# Mutations in a minibinder against an IS3 family transposase

A tryptophan on one of the target's strands marks this site, alongside a phenylalanine and a tyrosine, with a leucine-bearing loop and several charged residues nearby. The target is an IS3 family transposase from Actinomycetes, possibly just one domain of it, and its partner was a 64-residue helical minibinder.

Target sequence: MRVHRGLSTTQGCPRSRCGVHPNRLWVADITYVPTWQGWLFLAAVVDAHTKVCVGWSMRDDLNPQIVVDAPGMAATRKRPAPGCIHHSDQGGQYRSLAFGRTLRESDVRQSMSSRGDAYDNAAAESFMATIKTEPIHRNSFKTRDEASLAVFSYIEGFYNPVRRHSSVGYLAPLEFEKMALAVSTESEAV

Starting binder: MSEEDKRLIKDFRSELKELKKKLKSGESKEKIEFAIDVLERLFFRILGKEGKEKFEELIEEVMN

Here is the predicted structure of the unmutated complex.
Amino acid sequence: MRVHRGLSTTQGCPRSRCGVHPNRLWVADITYVPTWQGWLFLAAVVDAHTKVCVGWSMRDDLNPQIVVDAPGMAATRKRPAPGCIHHSDQGGQYRSLAFGRTLRESDVRQSMSSRGDAYDNAAAESFMATIKTEPIHRNSFKTRDEASLAVFSYIEGFYNPVRRHSSVGYLAPLEFEKMALAVSTESEAV
Amino acid sequence: MSEEDKRLIKDFRSELKELKKKLKSGESKEKIEFAIDVLERLFFRILGKEGKEKFEELIEEVMN
Repeated sequence: MRVHRGLSTTQGCPRSRCGVHPNRLWVADITYVPTWQGWLFLAAVVDAHTKVCVGWSMRDDLNPQIVVDAPGMAATRKRPAPGCIHHSDQGGQYRSLAFGRTLRESDVRQSMSSRGDAYDNAAAESFMATIKTEPIHRNSFKTRDEASLAVFSYIEGFYNPVRRHSSVGYLAPLEFEKMALAVSTESEAV
Repeated sequence: MSEEDKRLIKDFRSELKELKKKLKSGESKEKIEFAIDVLERLFFRILGKEGKEKFEELIEEVMN
């Protein structure tokens, strides 16, 4: 939450990028996890500042609900202030009426890439690359349920709370988020 | 084409075949288009930008 000082406008422009705070820019992506039963699909929403995977959804089919559920989870967990942006590189997947309604109900604004857009999806793509590399090194999955449990356990049990990232000062995403939120809270408190 | 690429293309074909079954069973056009968009994006990650023609060929093979 931004500390509101009213009219302090000349010092640091209240930059439109504002991406130096948790839950101001979320980036989204979809990938797959191969199993002997076929693919498990994973949609994830990643905070561009903290690298926290703030929401995810896994399904055995490519149903538009997968891109509705992931930001729905994120909004429920993080309760972002109005003006949080949900960004994706590929607009076609994120144009459904149900998706737009989910974002509006949570006061999250939608952004979709056009070619040459200043936003990029690098954080979500990096997260997806990490998930494929690290859990996949443990072995192939026989079933989608096995893969789903492994992905869930990885995101919630390792990636968010434990896995250190150079991009956030060699902290785990949740550690960095906690520090960033603590600074914001102290600024708010007189 | 690598052996891994051949396996992934086989998996893509399988996913497209399942999608065709859903289309024949009356699944909405919006849901089918969503699924194709996702598969196309995933395919491009494997084969890069040169994969556009390959993906279109695969769609023509399976969906038509």

All structures and binding effects described here were computed, and none was measured. Each trial mutated the best design so far, called the reference, and was compared with it.

## Trial 1: p.Leu58Met

Binder Leu58, in helix 3, had no lasting contact with the target. Replacing it with methionine left predicted affinity essentially unchanged, and the starting design remained the reference. Met58 also stayed clear of the target, as might be expected of a conservative exchange away from the interface.

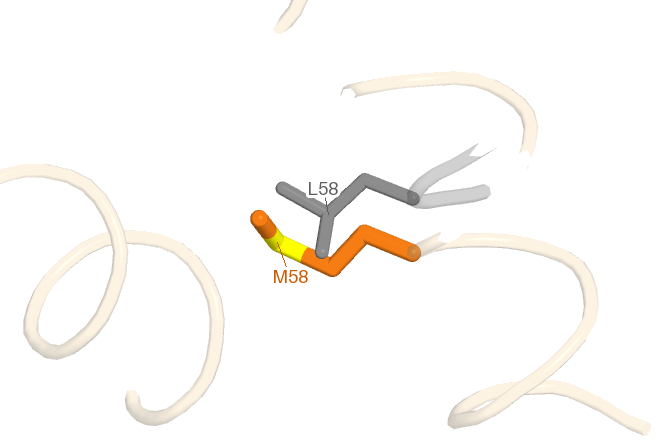
The p.Leu58Met site, with the old side chain gray and the new one orange; target residues, blue in the close-ups, are too distant to appear here. Only one of the repeated predictions is pictured each time, with dashes for its possible hydrogen bonds; the text goes by what most predictions agree on, which may be fewer bonds.

## Trial 2: p.Phe34Met

In helix 2, binder Phe34 lay against target Leu62, Asn63, Pro64, Ile66, Val67 and Gln93. Methionine was predicted to diminish binding sharply. It touched target Gly92 and made a backbone hydrogen bond with Gln93, but left the rest of the patch. A flexible chain probably could not replace the ring's broad face.

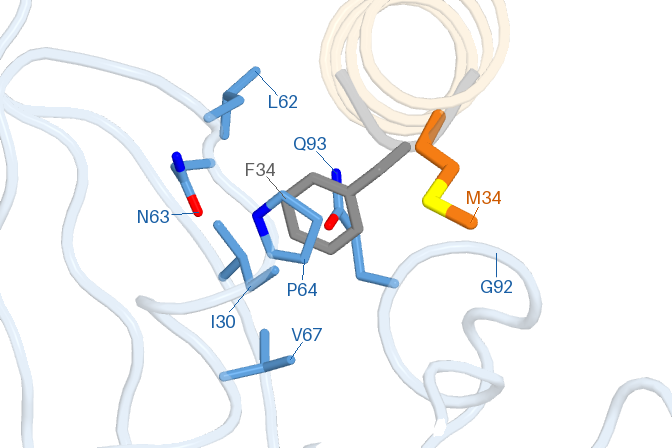
The p.Phe34Met mutation among target Leu62, Pro64, Val67, Gly92 and Gln93.

## Trial 3: p.Asp11Phe

Binder Asp11, in helix 1, touched and hydrogen-bonded to target Trp39. The phenylalanine variant came out far behind in the prediction. Its ring met target Trp39 and Phe41, but the hydrogen bond vanished and binder Glu15 lost its packing against Trp39. Added aromatic contact apparently did not repay those losses.

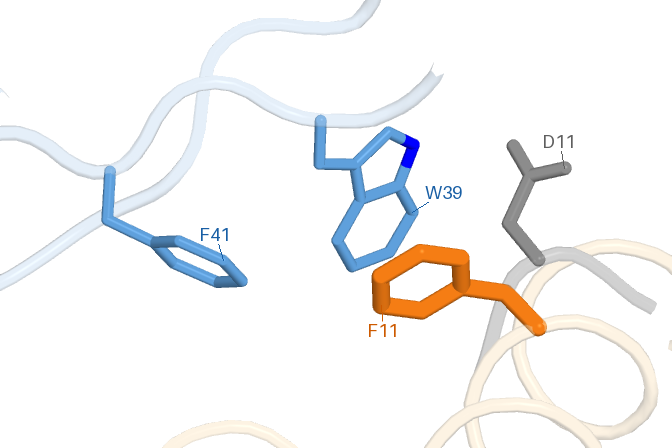
The p.Asp11Phe mutation beside target Trp39 and Phe41.

## Trial 4: p.Arg41Ile

From helix 2, binder Arg41 formed a salt bridge with target Asp29 and leaned on Gln90. With isoleucine, predicted affinity was lower. The Gln90 contact survived without the salt bridge. The missing charge may have mattered in this design, as may isoleucine's branched shape.

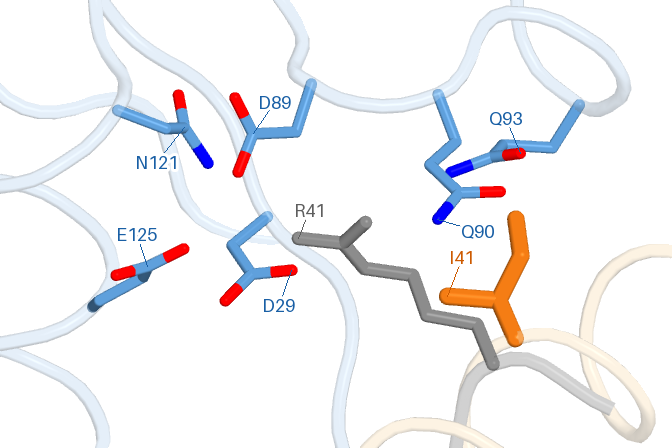
The p.Arg41Ile mutation near target Asp29, Asp89 and Gln90.

## Trial 5: p.Phe34Ile/p.Leu39Arg

Binder Phe34 covered the patch around target Pro64, and binder Leu39, also in helix 2, touched target Leu62. Changing them to isoleucine and arginine was computed to be highly unfavorable. The binder could not be placed reliably, so its contacts are unknown. Either losing the ring or putting a charge beside a hydrophobic residue could have been responsible.

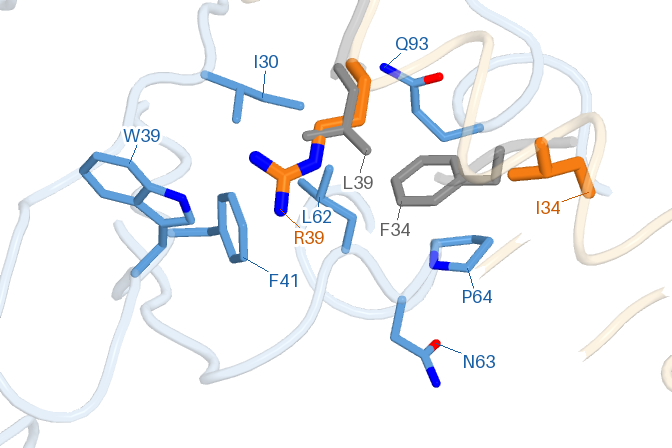
The p.Phe34Ile/p.Leu39Arg pair with target Phe41, Leu62 and Pro64.

## Trial 6: p.Leu39Asp/p.Arg45Ala

Here aspartate replaced binder Leu39, next to target Leu62, and alanine replaced binder Arg45, a helix 2 salt-bridge partner of target Asp29. The pair was greatly inferior by the score. Again no trustworthy binding arrangement emerged. A hydrophobic contact and an ion pair were altered together, so their effects cannot be separated.

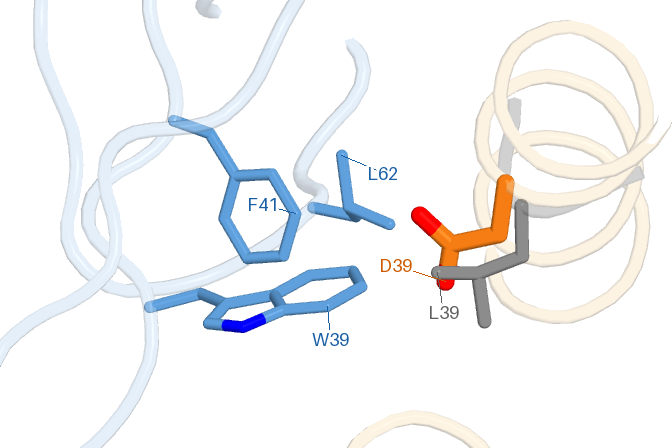
The p.Leu39Asp mutation near target Trp39, Phe41 and Leu62, with the variant laid onto the earlier design's pose.

## Trial 7: p.Lys31Tyr/p.Leu39Glu

Binder Lys31, in helix 2, rested against target Pro64, and binder Leu39 against target Leu62. Tyrosine and glutamate in their places gave much lower predicted affinity. The binder docked differently: its Tyr31 met target Trp39, Phe41 and Leu62, while its Glu39 hydrogen-bonded to target Tyr32 and paired with Lys132. This fit the idea that charge at binder position 39 disturbs the original arrangement, though the tyrosine may have contributed.

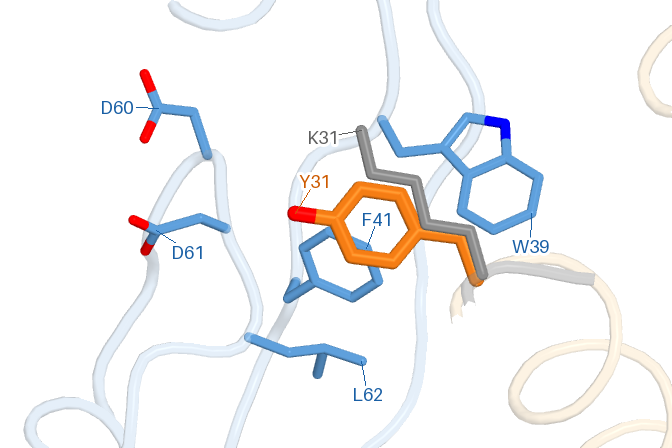
The p.Lys31Tyr mutation near target Trp39, Phe41 and Leu62, with the old binder laid onto the new pose.

## Trial 8: p.Asp11Glu/p.Phe34Trp

Binder Asp11, hydrogen-bonded to target Trp39, became glutamate, and binder Phe34, on the Pro64 patch, became tryptophan. Together they were predicted to boost binding, and this design became the reference.

Glu11 preserved the aspartate's interactions. Trp34 kept target Leu62, Asn63, Pro64 and Val67, exchanging Ile66 and Gln93 for Ile30 and Tyr94. Binder Arg41 also gained a salt bridge with target Asp89. The larger ring plausibly spanned the patch better, but neither mutation was tested alone.

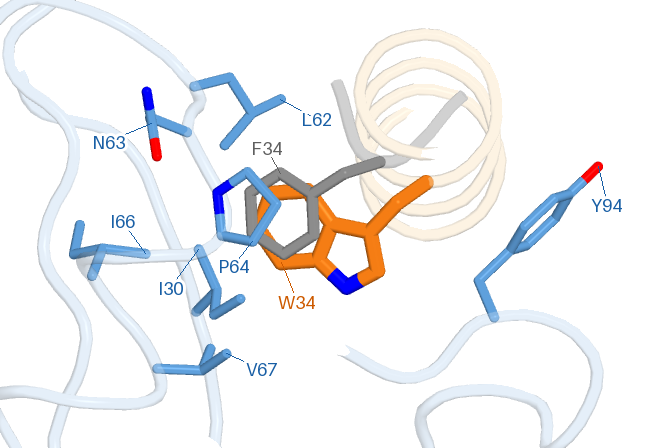
The p.Phe34Trp mutation among target Ile30, Leu62, Pro64, Val67 and Tyr94.

## Trial 9: p.Val38Met

Binder Val38, a turn along the helix from Trp34, sat against target Ile30 and Leu62. Methionine was computed to be strongly unfavorable. It kept both contacts and reached target Gln93, yet binder Trp34 lost target Tyr94 and binder Arg41 lost its packing against target Asp89. The longer chain may have crowded an already filled space.

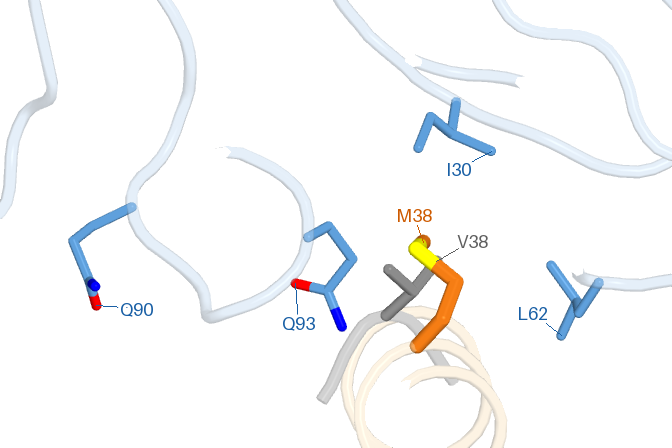
The p.Val38Met mutation with target Ile30, Leu62, Gln90 and Gln93.

## Trial 10: p.Ile46Glu

In helix 2, binder Ile46 touched target Tyr32. The glutamate variant came out ahead in the prediction and was carried forward as the reference, together with Glu11 and Trp34.

Glu46 still lay against Tyr32, now hydrogen-bonding to it and forming a salt bridge with target Lys132, although binder Arg41 lost its bridge to target Asp89. Glutamate probably suited this spot because its methylenes could meet the ring while its carboxylate found polar partners.

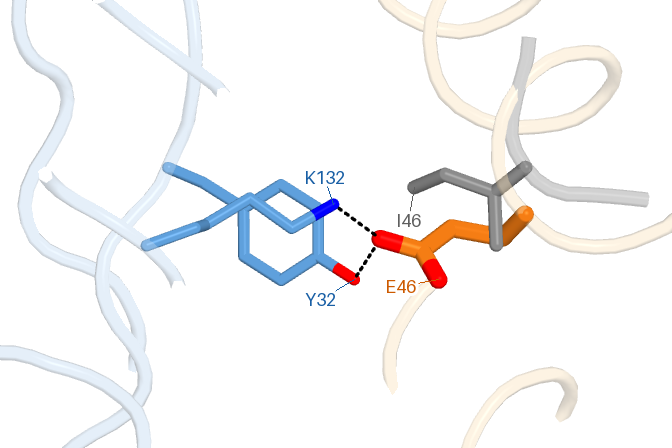
The p.Ile46Glu mutation beside target Tyr32 and Lys132.

## Trial 11: p.Leu19Val

Binder Leu19, in helix 1, made no persistent target contact. Shortening it to valine made little difference by the score, and the reference stood. Val19 likewise stayed off the target. Contacts appeared elsewhere, including a hydrogen bond from binder Glu15 to the backbone of target Trp39, without evident benefit.

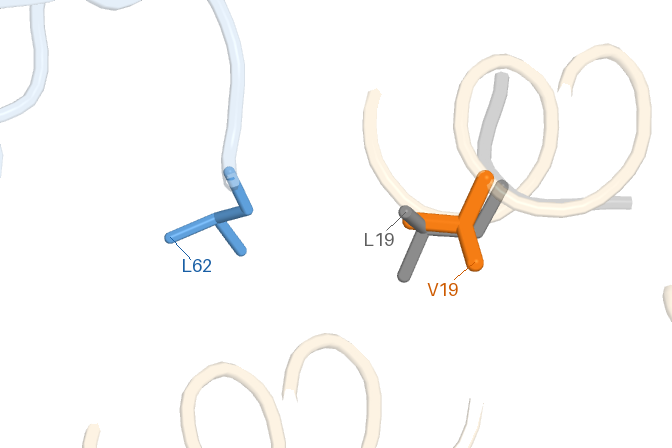
The p.Leu19Val mutation near target Leu62.

## Trial 12: p.Trp34Leu/p.Ala35Val

Binder Trp34 spanned the patch from target Ile30 to Tyr94, and neighboring Ala35 touched target Leu62. With leucine and valine respectively, predicted affinity was far lower. Val35 retained Leu62, but Leu34 left the patch for target Gly92 and Gln93, just as methionine had. That resemblance suggested the missing ring as a cause, without excluding the bulkier valine.

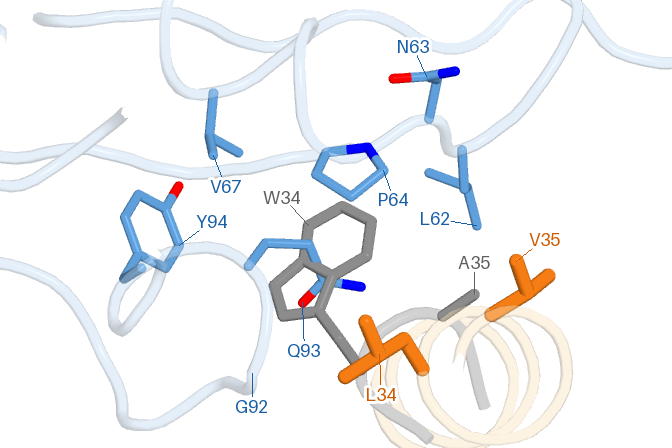
The p.Trp34Leu/p.Ala35Val pair among target Leu62, Pro64, Gly92, Gln93 and Tyr94.

## Trial 13: p.Phe12Tyr/p.Glu46Asp

Binder Phe12, in helix 1, contacted target Trp39, while binder Glu46 engaged target Tyr32 and Lys132. Tyrosine and aspartate came out about level with the reference in the prediction and were not adopted. Tyr12 kept Trp39. Asp46 retained the Tyr32 hydrogen bond but lost the packing and salt bridge, so those may have been dispensable, unless Tyr12 compensated.

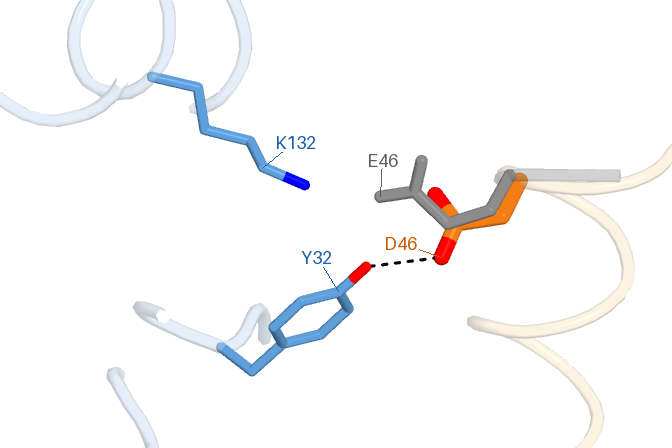
The p.Glu46Asp mutation with target Tyr32 and Lys132.

## Trial 14: p.Glu15Ser/p.Glu46Gln

Binder Glu15, in helix 1, lay across target Trp39 and Phe41, and binder Glu46 bridged target Tyr32 and Lys132. Substituting serine and glutamine was predicted to diminish binding severely. Ser15 only grazed Trp39, and binder Glu11 lost its hydrogen bond to that residue. Gln46 kept just the Tyr32 hydrogen bond. Because Asp46 had done the same without an overall penalty, position 15 was the likelier, though unproven, cause.

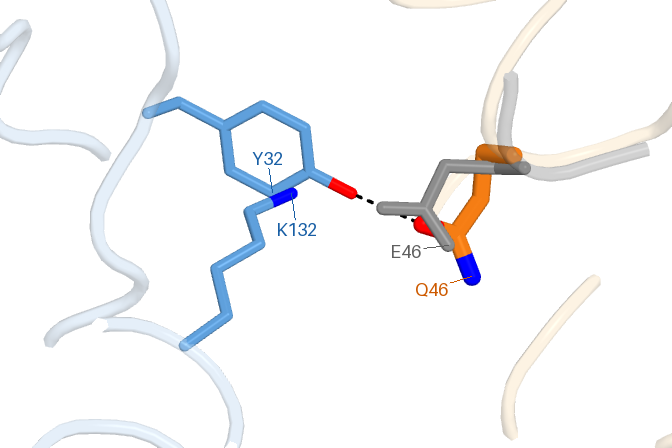
The p.Glu46Gln mutation near target Tyr32 and Lys132.

## Trial 15: p.Glu15Asp

This trial shortened binder Glu15, on target Trp39 and Phe41, by one methylene while preserving its charge. The variant was far inferior by the score. Asp15 scarcely reached either ring, and the hydrogen bond from binder Glu11 to Trp39 disappeared again. Negative charge alone was insufficient; close contact with the tryptophan seemed to matter.

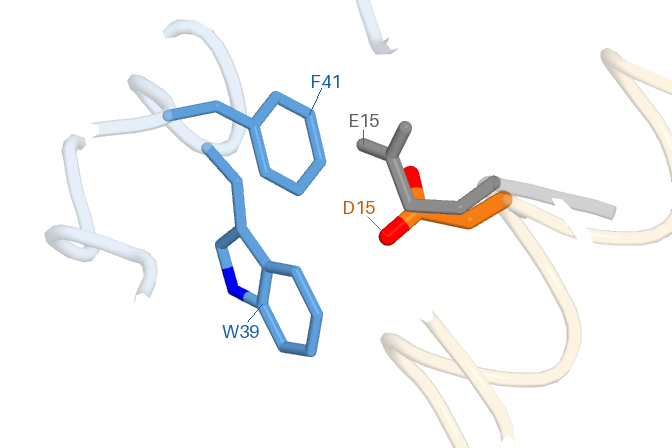
The p.Glu15Asp mutation beside target Trp39 and Phe41.

## Trial 16: p.Val38Trp

Binder Val38, against target Ile30 and Leu62, was enlarged to tryptophan. This design fell far behind in the prediction. The ring additionally reached target Thr31, Tyr32, Phe41 and Gln93, but the binder shifted. Its Trp34 lost target Tyr94, its Glu15 lost target Phe41, and its Arg45 lost a hydrogen bond to the backbone of target Ile30. As with methionine, extra bulk seemed to displace useful contacts.

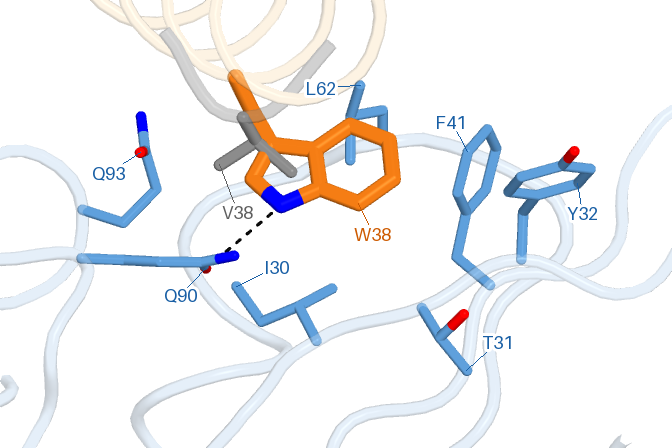
The p.Val38Trp mutation among target Ile30, Tyr32, Phe41, Leu62 and Gln93.

## Trial 17: p.Glu15Asn/p.Arg41Met

Asparagine replaced binder Glu15, on target Trp39 and Phe41, and methionine replaced binder Arg41, whose only steady partner was now target Gln90. Predicted affinity hardly moved, and the reference was retained.

Met41 kept Gln90 and, unlike the earlier isoleucine, had no salt bridge to forfeit. Asn15 lost Phe41 but held Trp39, and binder Glu11's hydrogen bond was not lost. A short residue could thus serve at position 15, at least alongside Met41; the contacts do not explain why asparagine stayed in place when aspartate had not.

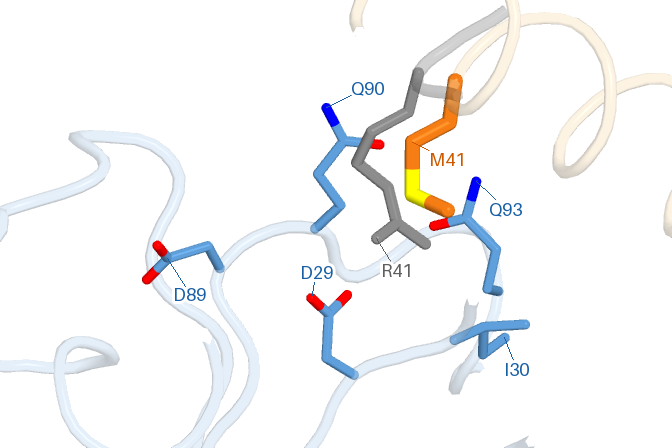
The p.Arg41Met mutation near target Asp29, Asp89 and Gln90.

## Trial 18: p.Glu30Arg

Binder Glu30, in helix 2, touched target Tyr94. Reversing its charge with arginine was computed to be roughly neutral, leaving the reference in place. Arg30 only brushed Tyr94, suggesting that neither this contact nor the charge contributed much.

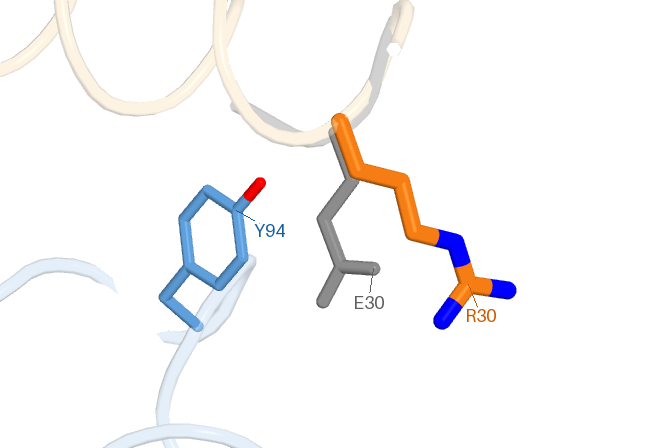
The p.Glu30Arg mutation beside target Tyr94.

## The final design and what the target wants

The best design came from trial 10 and carried p.Asp11Glu/p.Phe34Trp/p.Ile46Glu. It was far superior to the start by the score, and its interface was predicted with confidence.

Final binder: MSEEDKRLIKEFRSELKELKKKLKSGESKEKIEWAIDVLERLFFRELGKEGKEKFEELIEEVMN

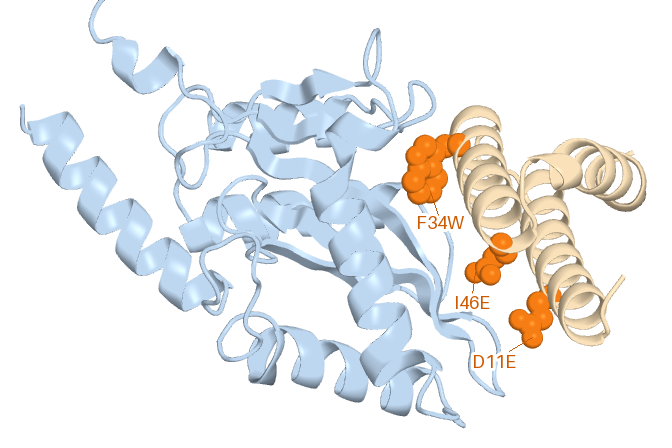
The final complex, with the target pale blue, the binder pale orange and the side chains that differ from the start as orange spheres.

The predictions favored a hydrophobic center on helix 2. Binder position 34 needed an aromatic ring, with tryptophan in the best design, over target Leu62, Pro64 and Val67. Position 38 was best kept compact, as valine, against target Ile30 and Leu62. Leucine remained the safest choice at binder position 39, although its charged replacements were only tested in pairs.

Around target Trp39, the predictions favored an acidic hydrogen-bond partner at binder position 11, and a residue that maintained contact with the ring at 15, such as glutamate. Phenylalanine and tyrosine both appeared acceptable at 12.

At target Tyr32 and Lys132, glutamate at binder position 46 was preferred to isoleucine, with the tyrosine hydrogen bond perhaps its most useful feature. Binder Arg45 and Lys22 paired with target Asp29 and Asp61 respectively, but their individual worth was not established. Binder positions 19, 30 and 58 tolerated the changes tried, while tolerance at 41 seemed to depend on context.

The predictions argued against aliphatic residues at binder position 34, bulk at 38, charge at 39, phenylalanine at 11, and aspartate or probably serine at 15. New contacts were a poor guide whenever they came at the expense of those already holding the interface together.